# Stepwise replacements in a nanobody against TusB

The target was the sulfurtransferase complex subunit TusB from Methylococcus.

Target sequence: MSVLHLVNASPFESAALSRCLARAGEGDAVLLLENGVYGALAGCRFSDEVAAAATRLDIRVLAPDLDARGLCASNLLQSLDRVGYDGFVELAVRHELSLTWT

Starting nanobody, numbered sequentially along the chain: QVQLQESGGGLVQPGGSLRLSCAASGFRVSFHTLSWVRQAPGEGREWVSDIRWSDSSTFYADSVKGRFTIARDNVKNTLYLLMDSLKSDDTAVYYCARSAEYDGNTRSDLEHWGQGTQVTVSS

All structures and binding changes below were computed predictions, with nothing measured.

## Step 1: W53M

W53M was flagged as a possible loss of predicted affinity against the starting design, the first parent. In CDR2, W53 had rested against target R60, E90 and L91. With methionine, the nanobody could not be placed reliably, so there were no new contacts to compare. A thin, flexible chain was probably a poor substitute for a broad ring, and W53 stayed.

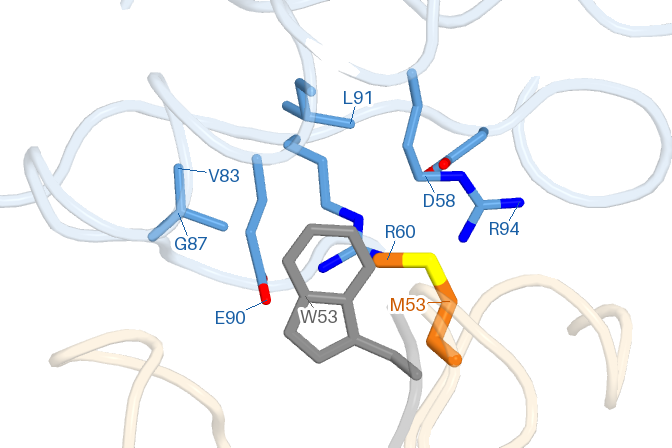
W53M, with the old side chain in gray, the new one in orange and target residues, including R60, E90 and L91, in blue. Each close-up shows one of several predicted models, with close polar atoms joined by dashes; the text counts only contacts that most of the models share.

## Step 2: S99R

Judged against the parent, the S99R variant's modelled hold on the target was firmer. Serine and arginine at this CDR3 position both only grazed target D81, so direct contacts did not explain the gain. Nearby, binder D103 picked up packing on target G84 and a hydrogen bond to the backbone of target D86, despite approaching that residue's negative charge. The benefit may have come through the loop's positioning. S99R was carried forward.

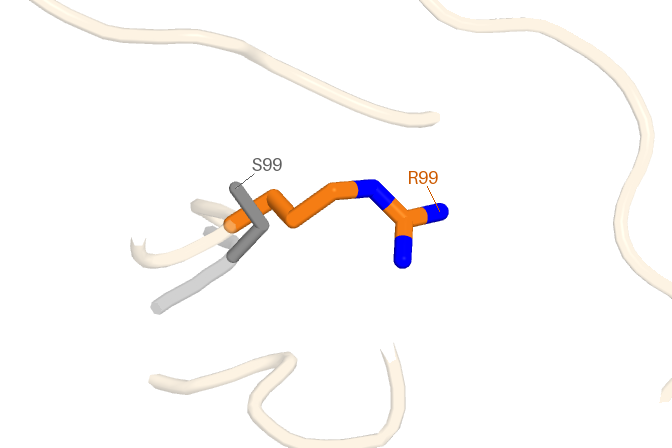
S99R, with no target residue near enough to be drawn.

## Step 3: W53E

With W53E, predicted affinity was severely compromised. The tryptophan that had covered target R60, E90 and L91 was gone, and no dependable binding arrangement emerged. Glutamate offers little nonpolar surface, and repulsion from target E90 may have offset any attraction to R60. The parent was retained.

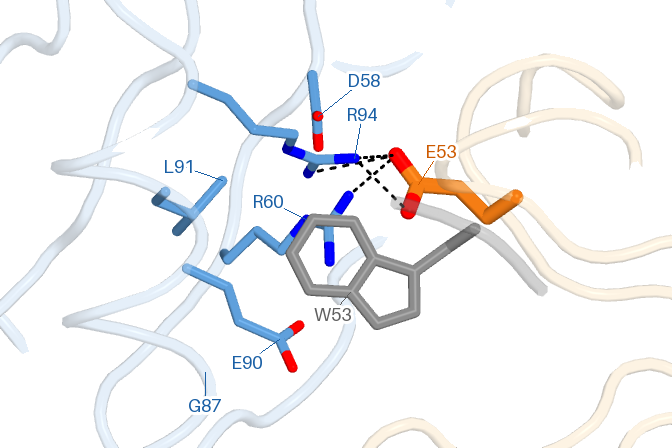
W53E beside target R60, E90 and L91.

## Step 4: S54W

There was reason to expect that S54W made binding much weaker. This CDR2 serine had formed a hydrogen bond with target E90 and, through its backbone, another with target R94. The variant's position on the target was uncertain. Most likely the bulky indole did not fit where the small serine had, and the replacement was dropped.

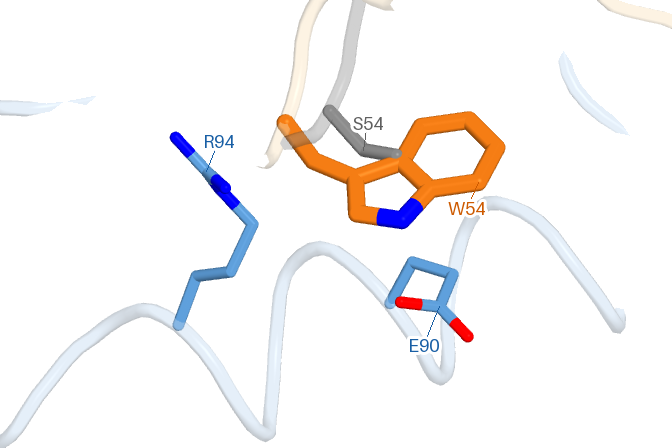
S54W beside target E90 and R94.

## Step 5: R28N

Relative to the parent, R28N improved predicted binding. In CDR1, R28 had simply leaned on target T55, whereas N28 hydrogen-bonded to that residue's backbone. A short amide plausibly suited the exposed backbone better than a long, mobile, charged chain. R28N joined S99R in the parent.

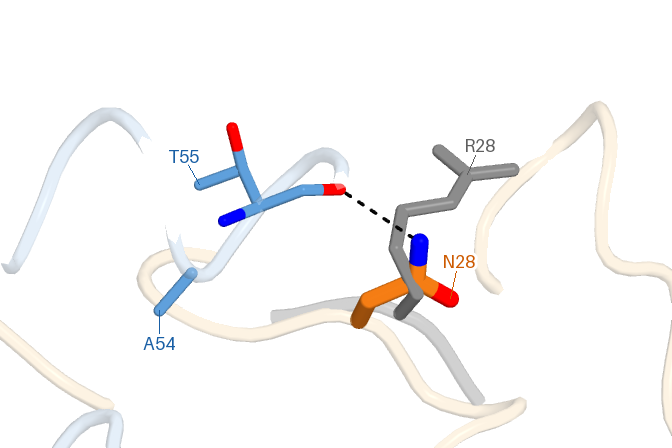
R28N next to target A54 and T55.

## Step 6: W53D

W53D came back as a possible loss of computed affinity. Aspartate formed a salt bridge with target R60 but gave up the tryptophan's packing across target R60, E90 and L91. One charge pair apparently could not repay the lost surface, a reminder that a new salt bridge need not be a net gain. The parent kept W53.

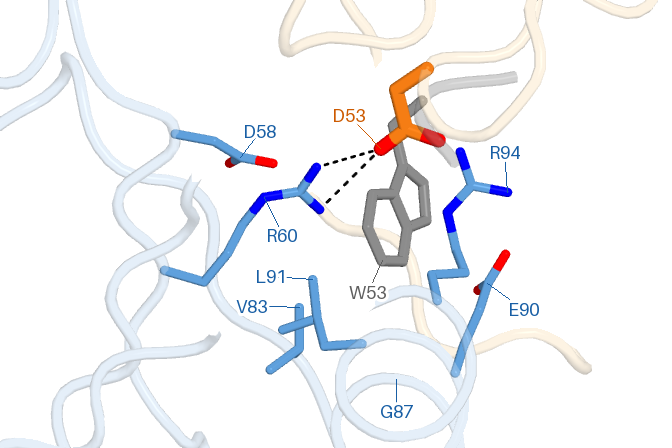
W53D among target residues including R60, E90 and L91.

## Step 7: A100V

The A100V variant's predicted hold was neither firmer nor looser than the parent's. In CDR3, A100 had only brushed target D81. Valine packed against target R82, and binder E111 regained a salt bridge to R82 seen in the starting design. The extra contacts brought no clear benefit, and A100V was not kept.

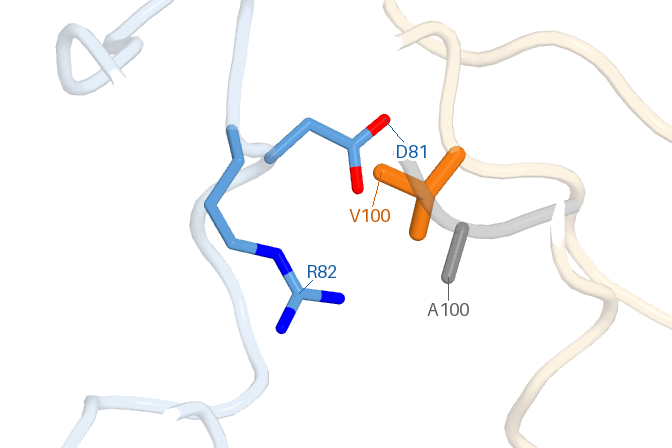
A100V near target D81 and R82.

## Step 8: F27I and E101Y

With F27I and E101Y together, predicted affinity was greatly improved. In CDR1, F27 had hardly reached target S79, while I27 packed against it. In CDR3, the parent's E101 had only skimmed target D81 and R82, while Y101 lay against target A63, R82 and V83. Binder V2 also gained contact with target S79, and target D81 acquired a hydrogen bond from binder H32 and a salt bridge from binder R98.

The pair seemed to seat the nanobody more closely along this target loop, although this step could not divide the credit. Both replacements entered the parent.

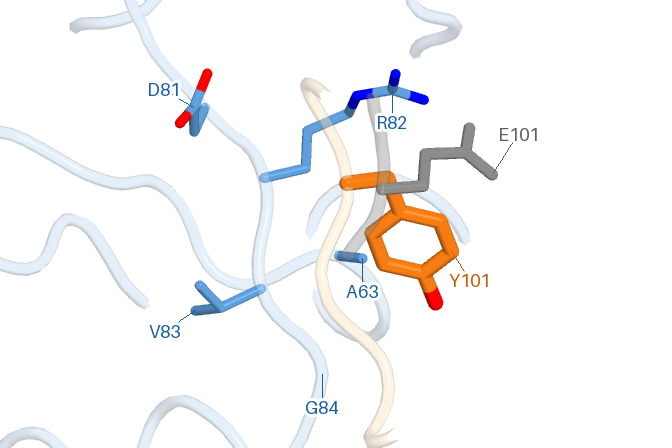
E101Y with target A63, D81, R82, V83 and G84.

## Step 9: D55G and Y101E

D55G with Y101E was expected to make binding much weaker. Position 55 in CDR2 made only glancing contact with target R94 before and after. At 101, packing on target A63, R82 and V83 gave way to a backbone hydrogen bond to target D81, with the two acidic side chains close together. Binder H32 lost its contacts with D81, and binder S54 its backbone bond to target R94, though binder Y102 now reached target A63.

Lost packing and charge repulsion made Y101E the likelier cause, but glycine could also have loosened CDR2. Neither was kept.

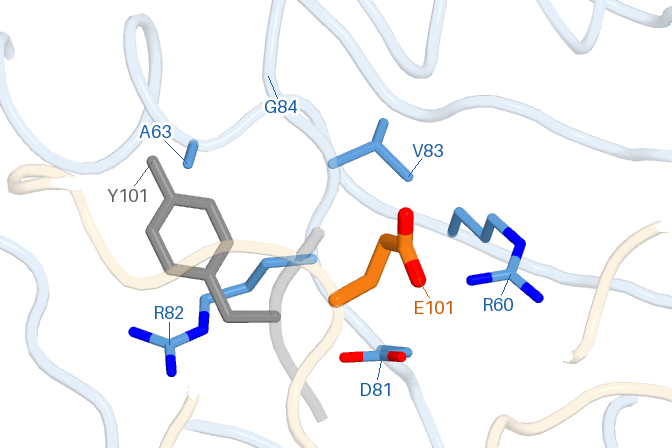
Y101E with target residues including A63, D81, R82 and V83.

## Step 10: S54D

S54D did essentially nothing to predicted binding. The serine's hydrogen bond to target E90 became a close approach of like charges, and binder Y102 lost its hydrogen bond and packing with E90. However, D54 kept the backbone bond to target R94 and added packing there. These effects may have cancelled, suggesting that this position tolerated charge better than bulk. The parent stayed as it was.

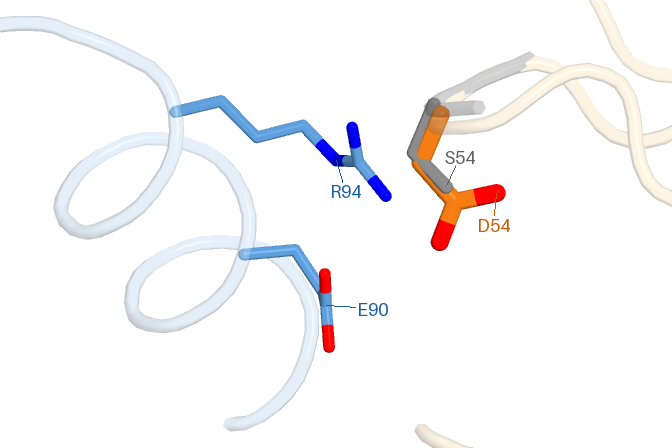
S54D alongside target E90 and R94.

## Step 11: N28R and A100V

N28R with A100V was flagged as a possible large loss of predicted affinity. R28 still touched target T55 but lacked the asparagine's hydrogen bond to its backbone. In this parent, A100 had a backbone-to-backbone hydrogen bond with target R82, whereas V100 scarcely met that residue.

Step 5 had already favored asparagine at 28. Valine had been neutral in step 7, but that parent had no such backbone bond to lose, so both replacements may have contributed here. The pair was dropped.

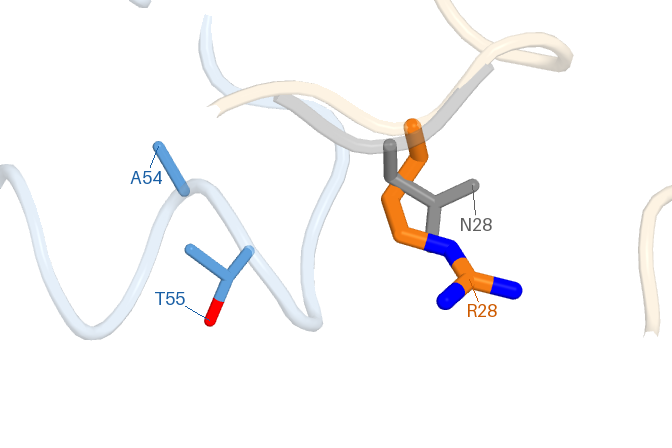
N28R next to target A54 and T55.

## Step 12: H32R

Against the parent, the H32R variant's modelled hold was far looser. In CDR1, H32 had packed against target D81 and hydrogen-bonded to it. Arginine kept the packing, formed a salt bridge with D81 and bonded to the backbone of target S79, but it also approached the positive charge of target R60. Binder V2 and I27 both lost their packing on S79. Repulsion and disturbed neighbors probably outweighed the new bonds, and H32 stayed.

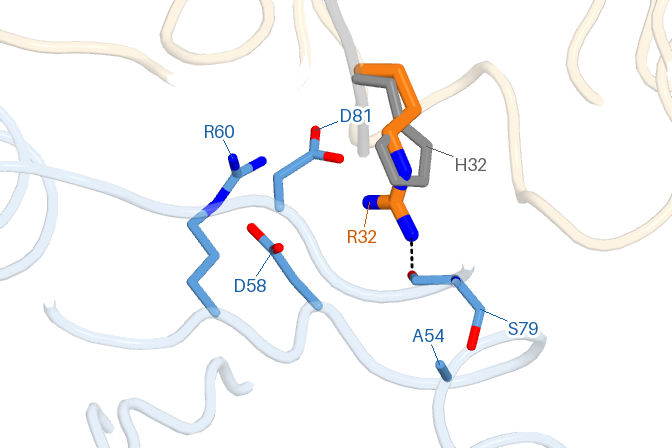
H32R among target residues including R60, S79 and D81.

## Step 13: F31G

Computed affinity for F31G was heavily compromised. In CDR1, F31 had spread over target R56, L57 and D58 while its backbone hydrogen-bonded to target R60. The glycine variant gave no trustworthy complex. Removing the ring and freeing the backbone presumably cost the loop an anchor, and the parent was unchanged.

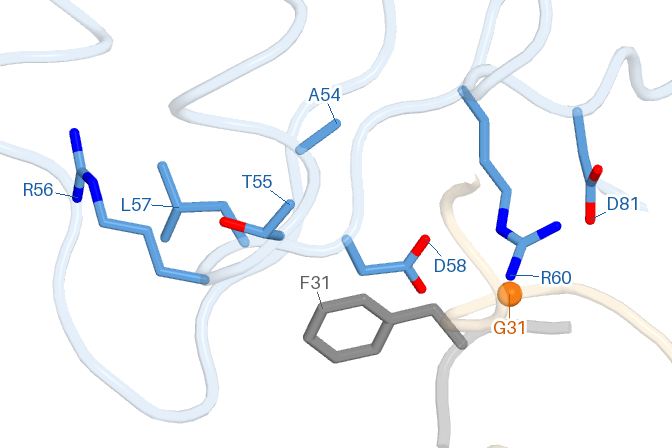
F31G laid onto the parent's pose, with target residues including R56, L57, D58 and R60.

## Step 14: W53Y

W53Y was expected to make binding neither stronger nor weaker. Tyrosine kept the packing on target R60 but not on target E90 or L91. Elsewhere, binder S54 gained packing on target R94, binder Y101 reached target G84, and binder D103 bonded to the backbone of target D86. Given the losses with methionine, glutamate and aspartate, an aromatic face against R60 looked like the important feature. The parent retained W53.

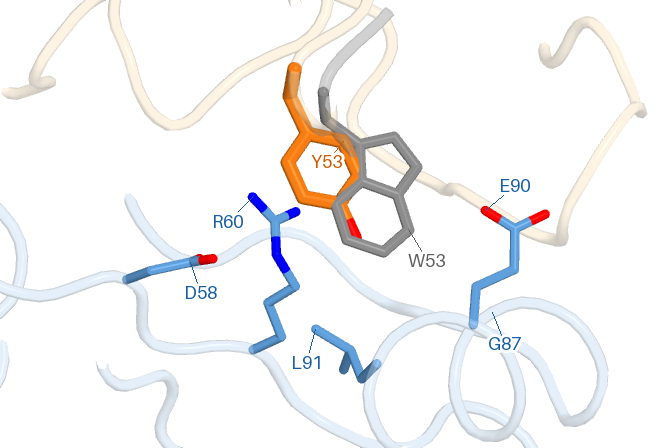
W53Y near target R60, E90 and L91.

## Step 15: Y101L

Relative to the parent, Y101L sharply reduced predicted binding. Tyrosine had packed against target A63, R82 and V83, but leucine made only marginal contact with target D81, R82 and V83. Binder H32 lost its hydrogen bond and packing with D81, and binder R98 lost its salt bridge there. Binder Y102 gained contacts with target A63 and D67, which did not compensate.

This single replacement isolated the value of Y101, which stayed. Hydrophobicity alone seemed insufficient, and the ring's reach may also have supported the bonds around target D81.

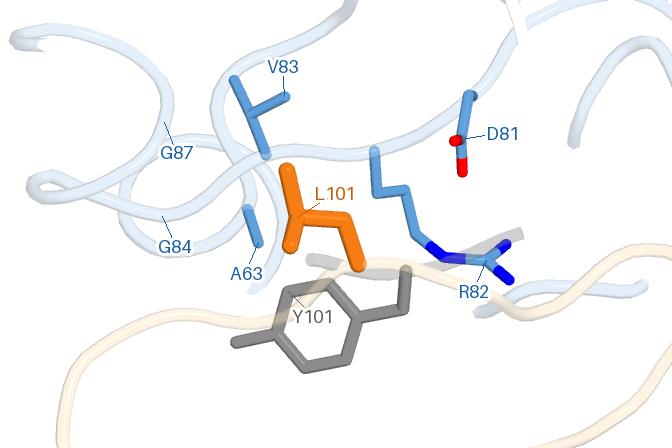
Y101L with target residues including A63, D81, R82 and V83.

## Step 16: F31V and R52N

F31V with R52N registered as a possible loss of modelled affinity. V31 kept the backbone bond to target R60 and the packing on target D58, but no longer covered target R56 and L57. In CDR2, R52 had formed a salt bridge with target E90, while N52 found no consistent partner. Binder N28 also lost its contacts with target T55. Either shortened side chain could have caused the decline, and neither was carried forward.

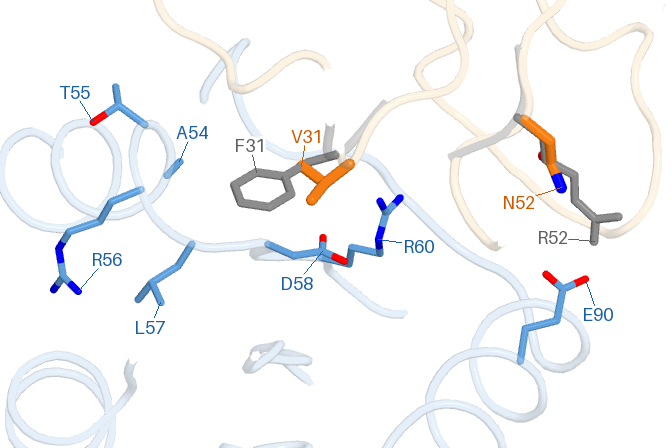
F31V and R52N with target residues including T55, R56, L57, D58, R60 and E90.

## The best design and what TusB wants

The top-ranked variant was the parent from step 8, carrying F27I, R28N, S99R and E101Y. Its predicted binding was far better than the starting design's, and its interface was modelled with confidence.

Final sequence: QVQLQESGGGLVQPGGSLRLSCAASGINVSFHTLSWVRQAPGEGREWVSDIRWSDSSTFYADSVKGRFTIARDNVKNTLYLLMDSLKSDDTAVYYCARRAYYDGNTRSDLEHWGQGTQVTVSS

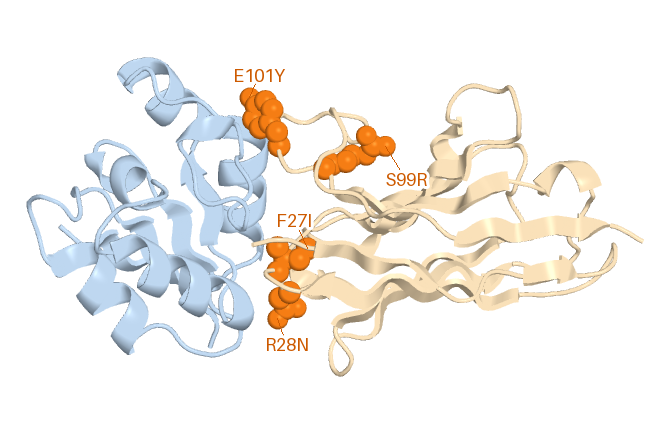
The final complex, with the target in pale blue, the binder in pale orange and the side chains of I27, N28, R99 and Y101 as orange spheres.

The predictions favored three aromatic anchors on the binder: phenylalanine at 31 over target R56 to D58, tryptophan or tyrosine at 53 against target R60, and tyrosine at 101 across target A63, R82 and V83.

Around those, they favored compact polar side chains: asparagine at 28 for the backbone of target T55, histidine at 32 for target D81, and serine or aspartate at 54 beside target R94. Arginine at 99 helped, apparently indirectly. The best design also paired binder I27 with target S79, binder R52 with target E90, binder R98 with target D81, and the backbone of binder A100 and Y102 with that of target R82, though their separate contributions were not established.

The predictions argued against non-aromatic replacements at the anchors, a bulky residue at 54, and arginine at 32 near target R60. New salt bridges that came at the expense of existing packing left predicted binding weaker.